The target is a PurM-like C-terminal domain-containing protein from Caulobacterales: MGASGYDALIASTTQLNTPGPQLSALSEVHAVTDVTGFGLLGHALEMARGCGATVEIDEDAPDWLPGSVDLAQAGVRTGASVRNWSAYGDAVLLPSETPDWRRDLLTDPQTSGGLLIAVAPTGVQAVMDLVTGMGFPSARRVGRVVKGGPCVVVR

The starting binder is a minibinder of 81 residues: GPPYFDPEDFESQGRTFGPLYRFRRDERGRPIVRVTVTVYVFEDGRVRRIERSYEEDAEEEFSVDFREIAAEALRRFLAER

The predicted pose of the binder on its target:
């Protein structure tokens, strides 16, 4: 987490290793993780733990893969989502009305793909320009890293 | 993804993992990366979390074989049991 007291959190799709070196050259980028086997919330929690901070995720902000919302709403889920939630759900705060399908999306390894990038607010546009200029199809601000105990809060 | 390391160690035994990269600059302005690898071990309804961290020079391309890092973390965990 940077000197500003919080970082913006950007989720992007990416191919393996392509944006890593270029992101590390931007002094405003503070942390990067792949979003893979733990799903979005799991990797957000690992970022929170590694940074000693709270990660807040805006539940509607991720750019889900085409059709995945419909499948989740129809009750299609994976064993990975169940295992992931059992591993880290105690450190994640969901809104009280969160439907099961949304939790399933947030914990599924296949649902966001790519990178999760913590960057000082003044660096957000530079990260967005870098990622989109390299040909990745999307990048979105999905939340923030703020001072607090290490946990994930979904809003 | 993770199945290519050792699917019997990670998938059949319920283990998962993920790396985190954190960046800082040293006193001379050189970029340093701290790499943290976390492995979850699932055993009959119980979950254990293993974490290992390293620091390295971030000026080089960090094309990291996450499978090797995760496998090493798991091997060390099993050796310490």
């Amino acid at each position: 987490m940077g000197a500003s007291g919080y970082d913006a959190l950007i989720a992007s799709t990416t191919q393996l290793n392509t944006p890593g070196p270029q992101l590390s050259a931007l002094s405003e980028v503070h942390a990067v993780t792949d979003v893979t086997g733990f799903g979005l919330l799991g990797h957000a929690l690992e970022m929170a733990r590694g940074c000693g901070a709270t990660v807040e995720i805006d539940e509607d902000a991720p750019d889900w893969l085409p059709g995945s919302v419909d499948l989740a709403q129809a009750g299609v889920r994976t064993g990975a989502s169940v295992r992931n939630w059992s591993a880290y759900g105690d450190a994640v705060l969901l809104p009280s009305e969160t439907p099961d399908w949304r939790r399933d999306l947030l914990t599924d390894p296949q649902t966001s793909g790519g990178l999760l990038i913590a960057v000082a607010p003044t660096g957000v546009q530079a990260v967005m320009d870098l990622v989109t200029g390299m040909g990745f199809p999307s990048a979105r601000r999905v939340g923030r890293v703020v001072k607090g105990g290490p946990c994930v809060v979904v809003r | 993804g993770p199945p290519y390391f050792d699917p019997e160690d990670f998938e059949s035994q319920g283990r998962t993992f993920g790396p985190l990269y954190r960046f800082r600059r040293d006193e001379r302005g050189r970029p340093i990366v701290r790499v943290t690898v976390t492995v979850y071990v699932f055993e009959d309804g119980r979950v254990r979390r293993i974490e290992r961290s390293y620091e390295e020079d971030a000026e080089e391309e960090f094309s990291v074989d996450f499978r090797e890092i995760a496998a090493e973390a798991l091997r060390r965990f099993l050796a310490e049991r």

The site on the target includes a strand from H30 to D34, a loop carrying T36, G37 and F38, and helical stretches at G20 to A25, H43 to C51 and R83 to Y88. Every structure and binding effect here is computed, not measured. Each mutant is compared with the parent sequence, meaning the best design so far. The first parent is the starting binder, which the prediction cannot place reliably on the target.

Does F23H/E61D/F62N favour binding or disfavour it? It is predicted to disfavour it. The binder's first strand at 23 and second helix at 62 each trade a phenylalanine for something more polar, while the acid at 61 is shortened. Neither design settles on the target, so contacts cannot explain the loss.

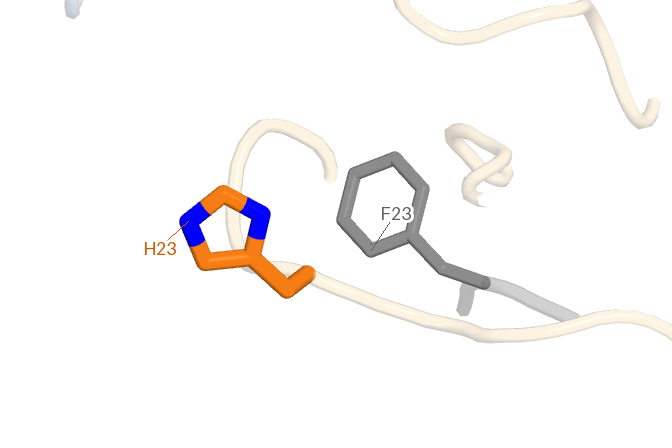
F23H, with the old binder laid onto the new pose and no target residue near enough to draw; close-ups show old side chains in gray, new ones in orange and target residues in blue. Dashes in these pictures mark polar contacts in a single prediction; a bond that most other predictions lack is treated as absent in the text.

Does binding survive L20I/F23M/F62L intact? No, it is predicted to weaken. These changes to the binder's first strand and second helix keep all three positions hydrophobic while altering their shapes. There is still no dependable complex to interpret.

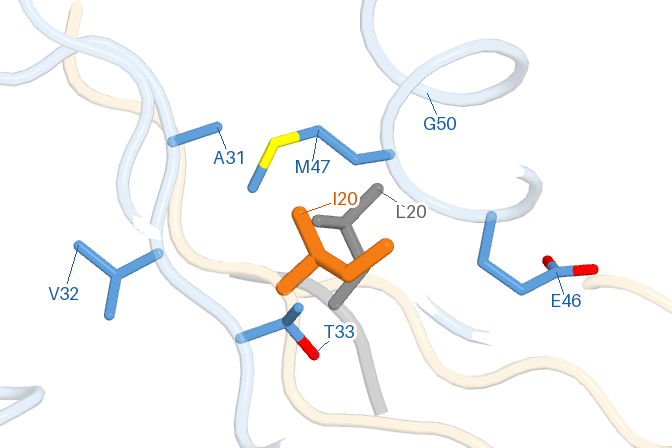
L20I, with target A31, V32, T33, E46, M47 and G50.

Say we engineered Y21D/F42E/F62Y into the binder. Gain, loss, or no real change? A predicted loss. Acids replace rings in the first and second strands, and the ring at 62 gains a hydroxyl. Aspartate is generally a poor strand former, but with the placement still uncertain, that explanation is a guess.

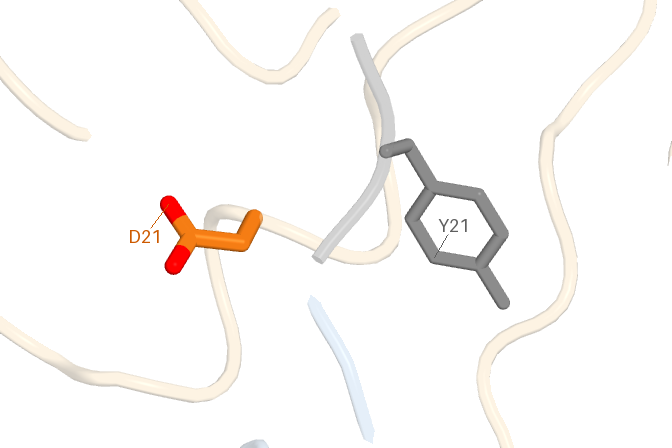
Y21D, with the old binder laid onto the new pose and no target residue in range.

What's the likely effect of E11L/L20F/F23L? Likely a loss in binding. The binder's first helix gives up a charge, and leucine and phenylalanine trade places in its first strand. The added hydrophobicity brings no definite docking, and the starting sequence remains the parent.

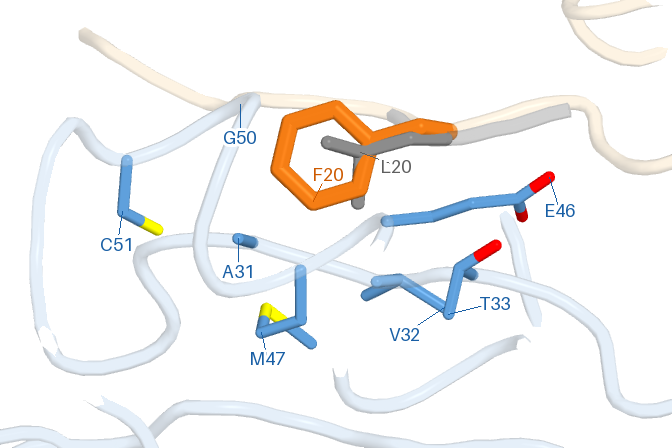
L20F, with target A31 to T33, E46, M47, G50 and C51.

What would you predict for P19A and complex formation? Complex formation is predicted to be strongly favoured. The binder now takes up a well-defined position, with the backbone of A19, in its first strand, hydrogen bonding to target T33. Proline has no amide hydrogen to donate and fits poorly within a regular strand. Removing it probably frees this strand to pair with the target's, as the backbone bond between binder Y21 and target V32 also suggests. This mutant becomes the parent sequence.

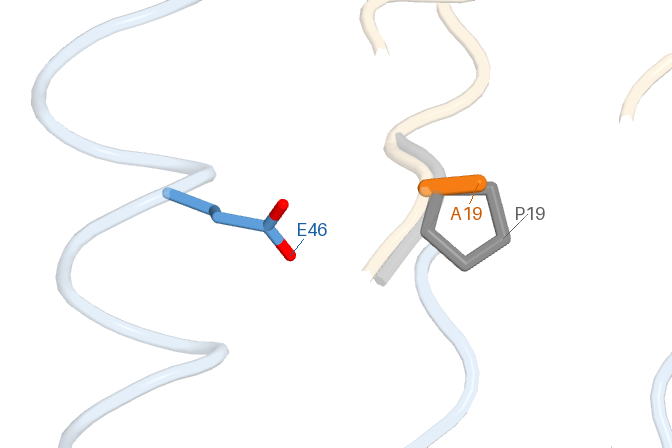
P19A, with target E46.

Is the effect of Y4F/R24F/Y40R on affinity positive, negative, or null? Roughly null, as modelled. In the binder's second strand, Y40 lay against target F38 and A87. Arginine keeps F38 and forms a salt bridge with target E46, but gives up A87 and approaches the positive target R49, so gains and costs may cancel. Binder position 4 loses touch with target T36, and 24 has no lasting contact either way. The parent stays.

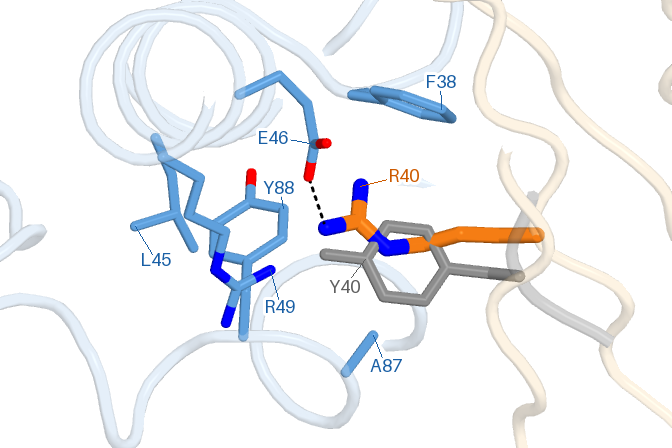
Y40R, with target F38, L45, E46, R49, A87 and Y88.

Does Y4S favour binding or disfavour it? Neither, the prediction suggests. Y4, in a loop near the binder's N terminus, rested on target T36, and serine does not. Binder Y21 also leaves target L16, and binder R25 loses its hydrogen bond to the backbone of target A25. These contacts seem dispensable, though the change is not kept.

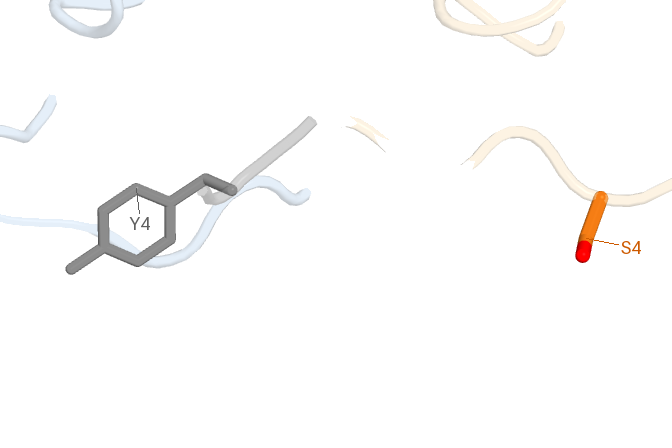
Y4S, with the old binder laid onto the new pose and no target residue nearby.

Does binding survive G18L/L20A/T38E intact? No, it is predicted to weaken sharply, and the binder loses its defined position. In the first strand, G18 just grazed target F38 and H43, while L20 sat against target M47 and G50. In the second, T38 lay on target F38 and hydrogen bonded to target E46. Leucine may crowd a tight spot, alanine may leave a hollow, and glutamate may repel E46, but this mutant cannot separate those possibilities.

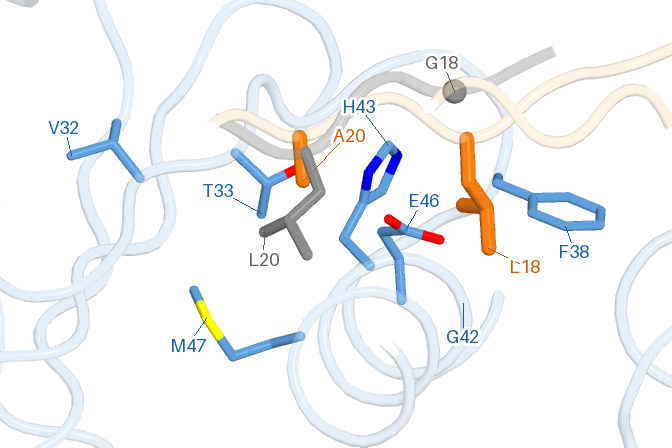
L20A and G18L, with target V32, T33, F38, G42, H43, E46 and M47.

Say we engineered R22P into the binder. Gain, loss, or no real change? A large predicted loss. Binder R22 lay against target G50 and C51 at the end of a helix and hydrogen bonded to the G50 backbone. With proline, no reliable complex remains. Beyond removing those contacts, proline probably distorts the very strand that pairs with the target.

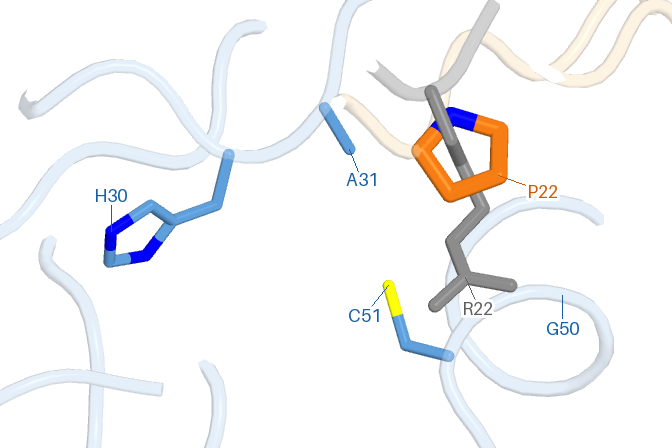
R22P, with target H30, A31, G50 and C51.

What's the likely effect of F5Y? Likely no real change in binding. This binder loop residue only brushes target T36, with or without the hydroxyl. Binder Y4 slips off T36 and binder T16 gains contact with target G37, which looks like minor rearrangement at the rim. The parent is unchanged.

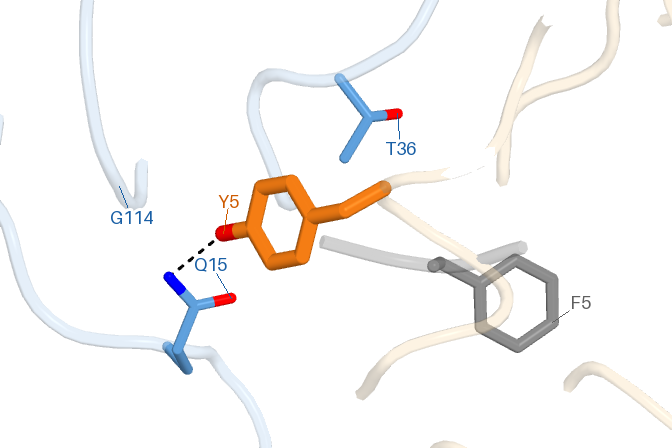
F5Y, with the old binder laid onto the new pose, beside target Q15, T36 and G114.

How should T16W/R22T/R49Y affect complex formation? It is predicted to be disfavoured. Binder position 16 still leans on target F38, although binder T38 no longer does. Threonine at 22 touches target A31 but loses the G50 hydrogen bond and the packing on G50 and C51, perhaps because it is too short. In the binder's third strand, tyrosine at 49 removes a like-charge pairing with the target's own R49, but also the packing against it. Any of these losses could contribute.

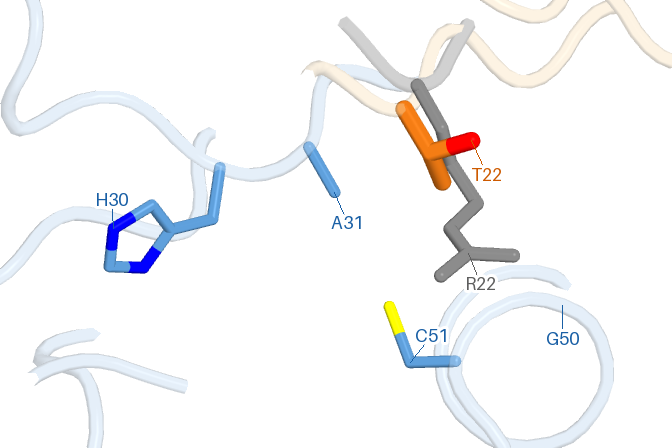
R22T, with target H30, A31, G50 and C51.

Is the effect of T16V/F42S/F62E on affinity positive, negative, or null? Strongly negative in the prediction, with no dependable placement left. Binder T16 lay on target F38, binder F42 covered target R83 and A87, and binder F62 skimmed target P21. Valine is close to threonine in shape, so replacing two rings with polar side chains is the more plausible cause, though none of the changes is tested alone.

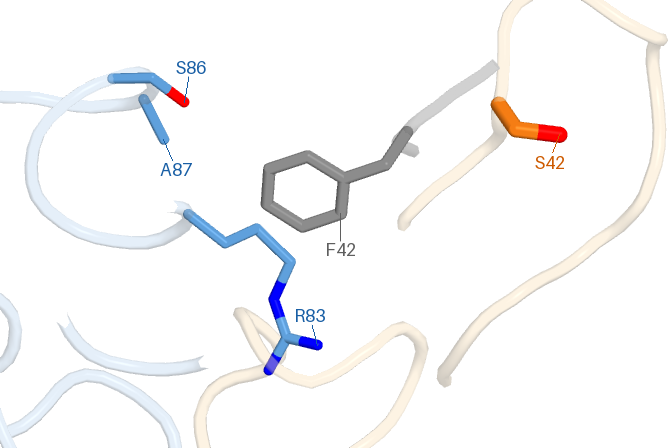
F42S, with the mutant laid onto the earlier design's pose, beside target R83, S86 and A87.

Does T16R/A19P/L20I favour binding or disfavour it? It is predicted to disfavour it heavily, and the complex is again ill-defined. All three changes fall in the binder's first strand, where T16 met target F38, A19 bonded to target T33, and L20 met target M47 and G50. Given what P19A did alone, the returning proline is the chief suspect, although the other two may add to the damage.

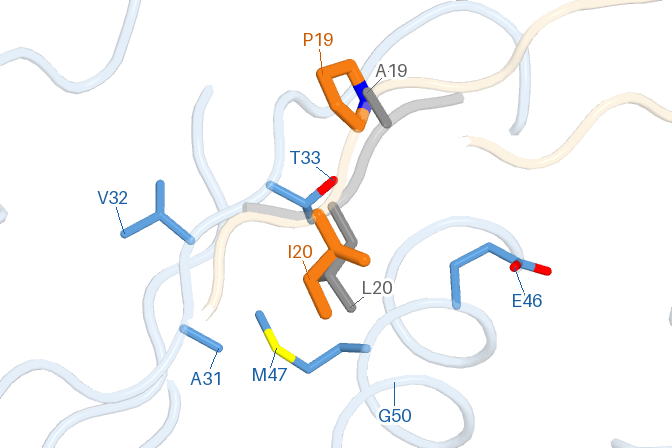
L20I and A19P, with target A31, V32, T33, E46, M47 and G50.

Does binding survive Y21F/R22Q/D65S intact? Yes, and it is predicted to improve. Binder F21 keeps the backbone pairing with target V32 while letting go of target L16. Q22 loses target C51 but still lies on G50 and bonds to its backbone, so that bond needs no positive charge. S65, in a binder loop, lightly touches target T18. Binder F23 and F62 also gain packing on target A31 and S24, respectively. No one change can claim the credit, and all three enter the parent sequence.

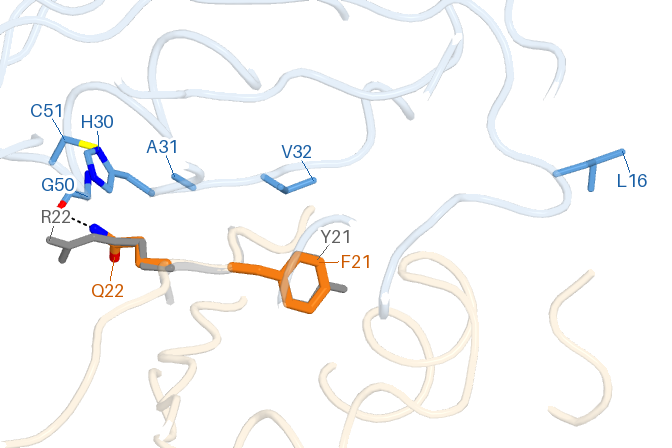
R22Q and Y21F, with target L16, H30, A31, V32, G50 and C51.

Say we engineered A19V/F42H/V64Y into the binder. Gain, loss, or no real change? No real change is predicted. Binder V19 retains the bond to target T33, as expected if that position mainly needs a free backbone amide. H42 holds target R83 but loses A87, while binder Y40 picks up target Y88. Y64, in a binder loop, only grazes target G20 and P21. The parent stays as it is.

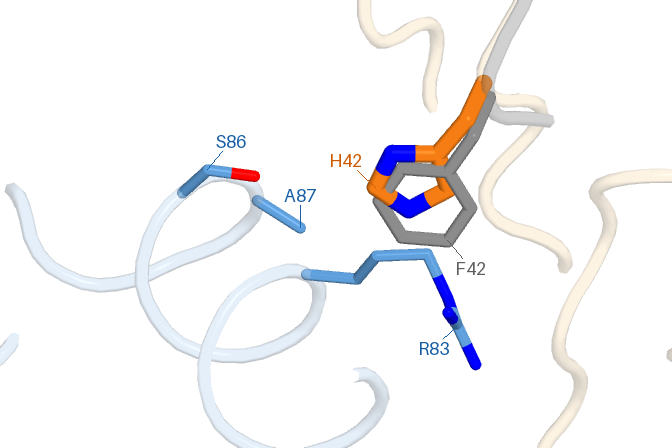
F42H, with target R83, S86 and A87.

What's the likely effect of P31L/V41Y/A70E? Likely a gain in binding. In the binder's second strand, L31 packs against target S24, where proline made no lasting contact, and position 41 stays off the target. In the third helix, E70 sits near target D34, a like-charge pairing that should not help. Some packing by binder F23, F62 and F66 is lost too. The leucine is an appealing explanation, but the contacts account for the gain only in part. All three changes are carried forward.

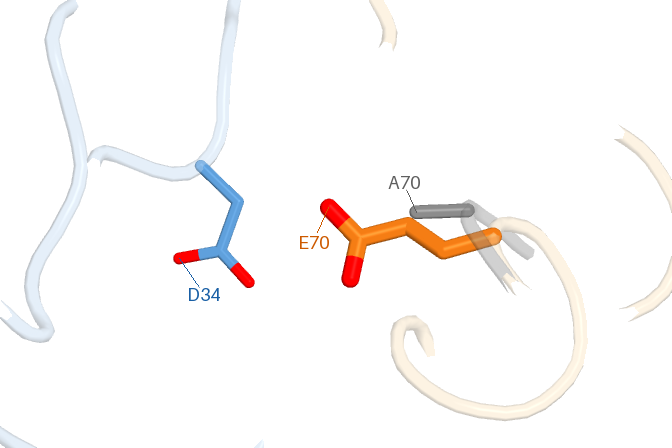
A70E, with target D34.

What would you predict for complex formation with F17Y/R28D/A71R? It is predicted to be disfavoured. Binder position 17 only skims target T36, F38 and H43 with either ring, and 28, in a loop, and 71, in the third helix, make no lasting target contact. The losses appear elsewhere: binder F23 leaves target V32, and binder F42 leaves target R83 and A87. That suggests an indirect shift in how the binder sits.

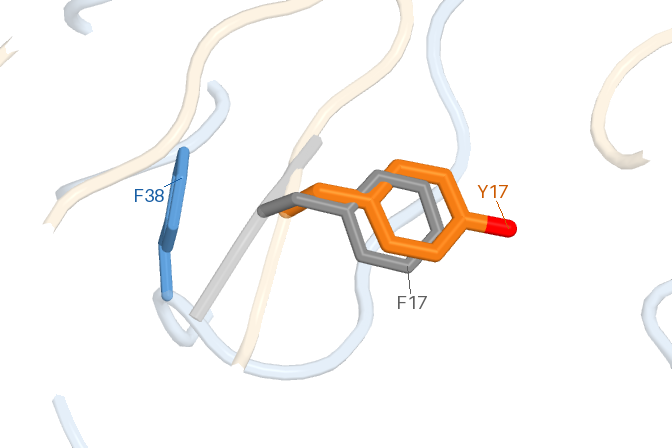
F17Y, with target F38.

Is the effect of V47P on affinity positive, negative, or null? Negative, by prediction. Proline in the binder's third strand touches target A87 just as valine did. However, binder F42 on the neighbouring strand loses A87, even as binder Y40 gains target Y88. Proline may be disturbing the sheet that presents these rings.

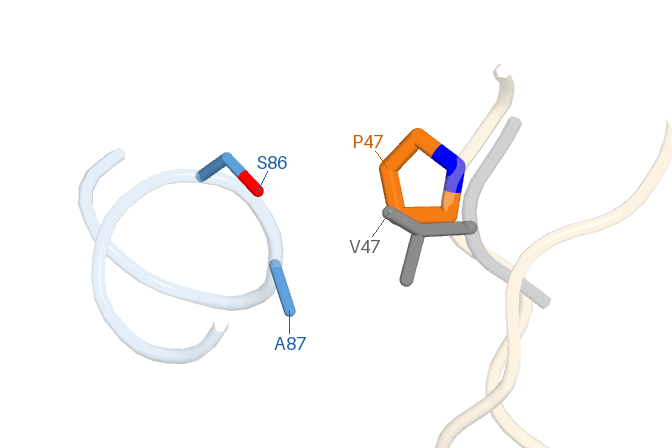
V47P, with target S86 and A87.

Does F62N favour binding or disfavour it? It is predicted to disfavour it. In this parent, F62 in the binder's second helix rests on target G20 and P21, and asparagine makes no lasting contact. Glycine and proline offer a flat, largely nonpolar surface, which probably suits a ring better than a small amide.

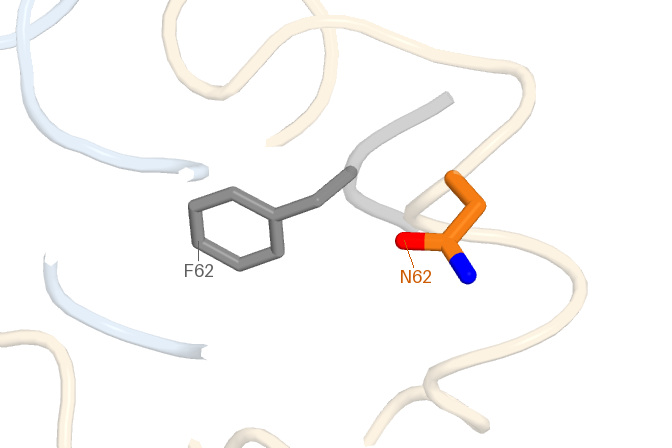
F62N, with the old binder laid onto the new pose and no target residue close enough to show.

The best design overall therefore carries P19A/Y21F/R22Q/P31L/V41Y/D65S/A70E. It is predicted to bind far better than the start, with a confidently modelled interface: GPPYFDPEDFESQGRTFGALFQFRRDERGRLIVRVTVTVYYFEDGRVRRIERSYEEDAEEEFSVSFREIEAEALRRFLAER

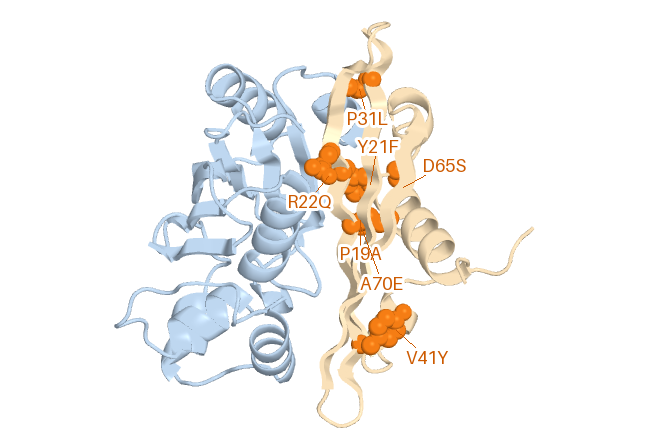
The final complex, with the target in pale blue, the binder in pale orange and the side chains that differ from the start as orange spheres.

So what does this target want? Above all, the predictions favour a binder strand that can pair with its own, with the backbones of binder 19, 21 and 23 bonding to target T33, V32 and H30. Alanine or valine serves at 19. Along that strand, the best design puts leucine at 20 against target M47, a long hydrogen-bond donor at 22 reaching the backbone of target G50, and phenylalanine at 23 against target S24, V29 and V32.

Around this pairing, the predictions favour mostly nonpolar cover: binder F62 on target G20 and P21, binder F42 and V47 on the patch around target A87, binder F66 on target T18, V32 and L115, and binder L31 on target S24. Binder T38 and Y40 combine packing on target F38 with hydrogen bonds to target E46, which also forms a salt bridge with binder R49. Of these side chains, only F62 and V47 are tested by single changes, so the rest are less certain.

The predictions argue most clearly against proline in the binder's strands at 19, 22 and 47, and against a small polar residue at 62. More tentatively, they discourage bulk at 18, an acid at 38, and small side chains at 20 and 42. Binder positions 4 and 5 appear to leave room for variation.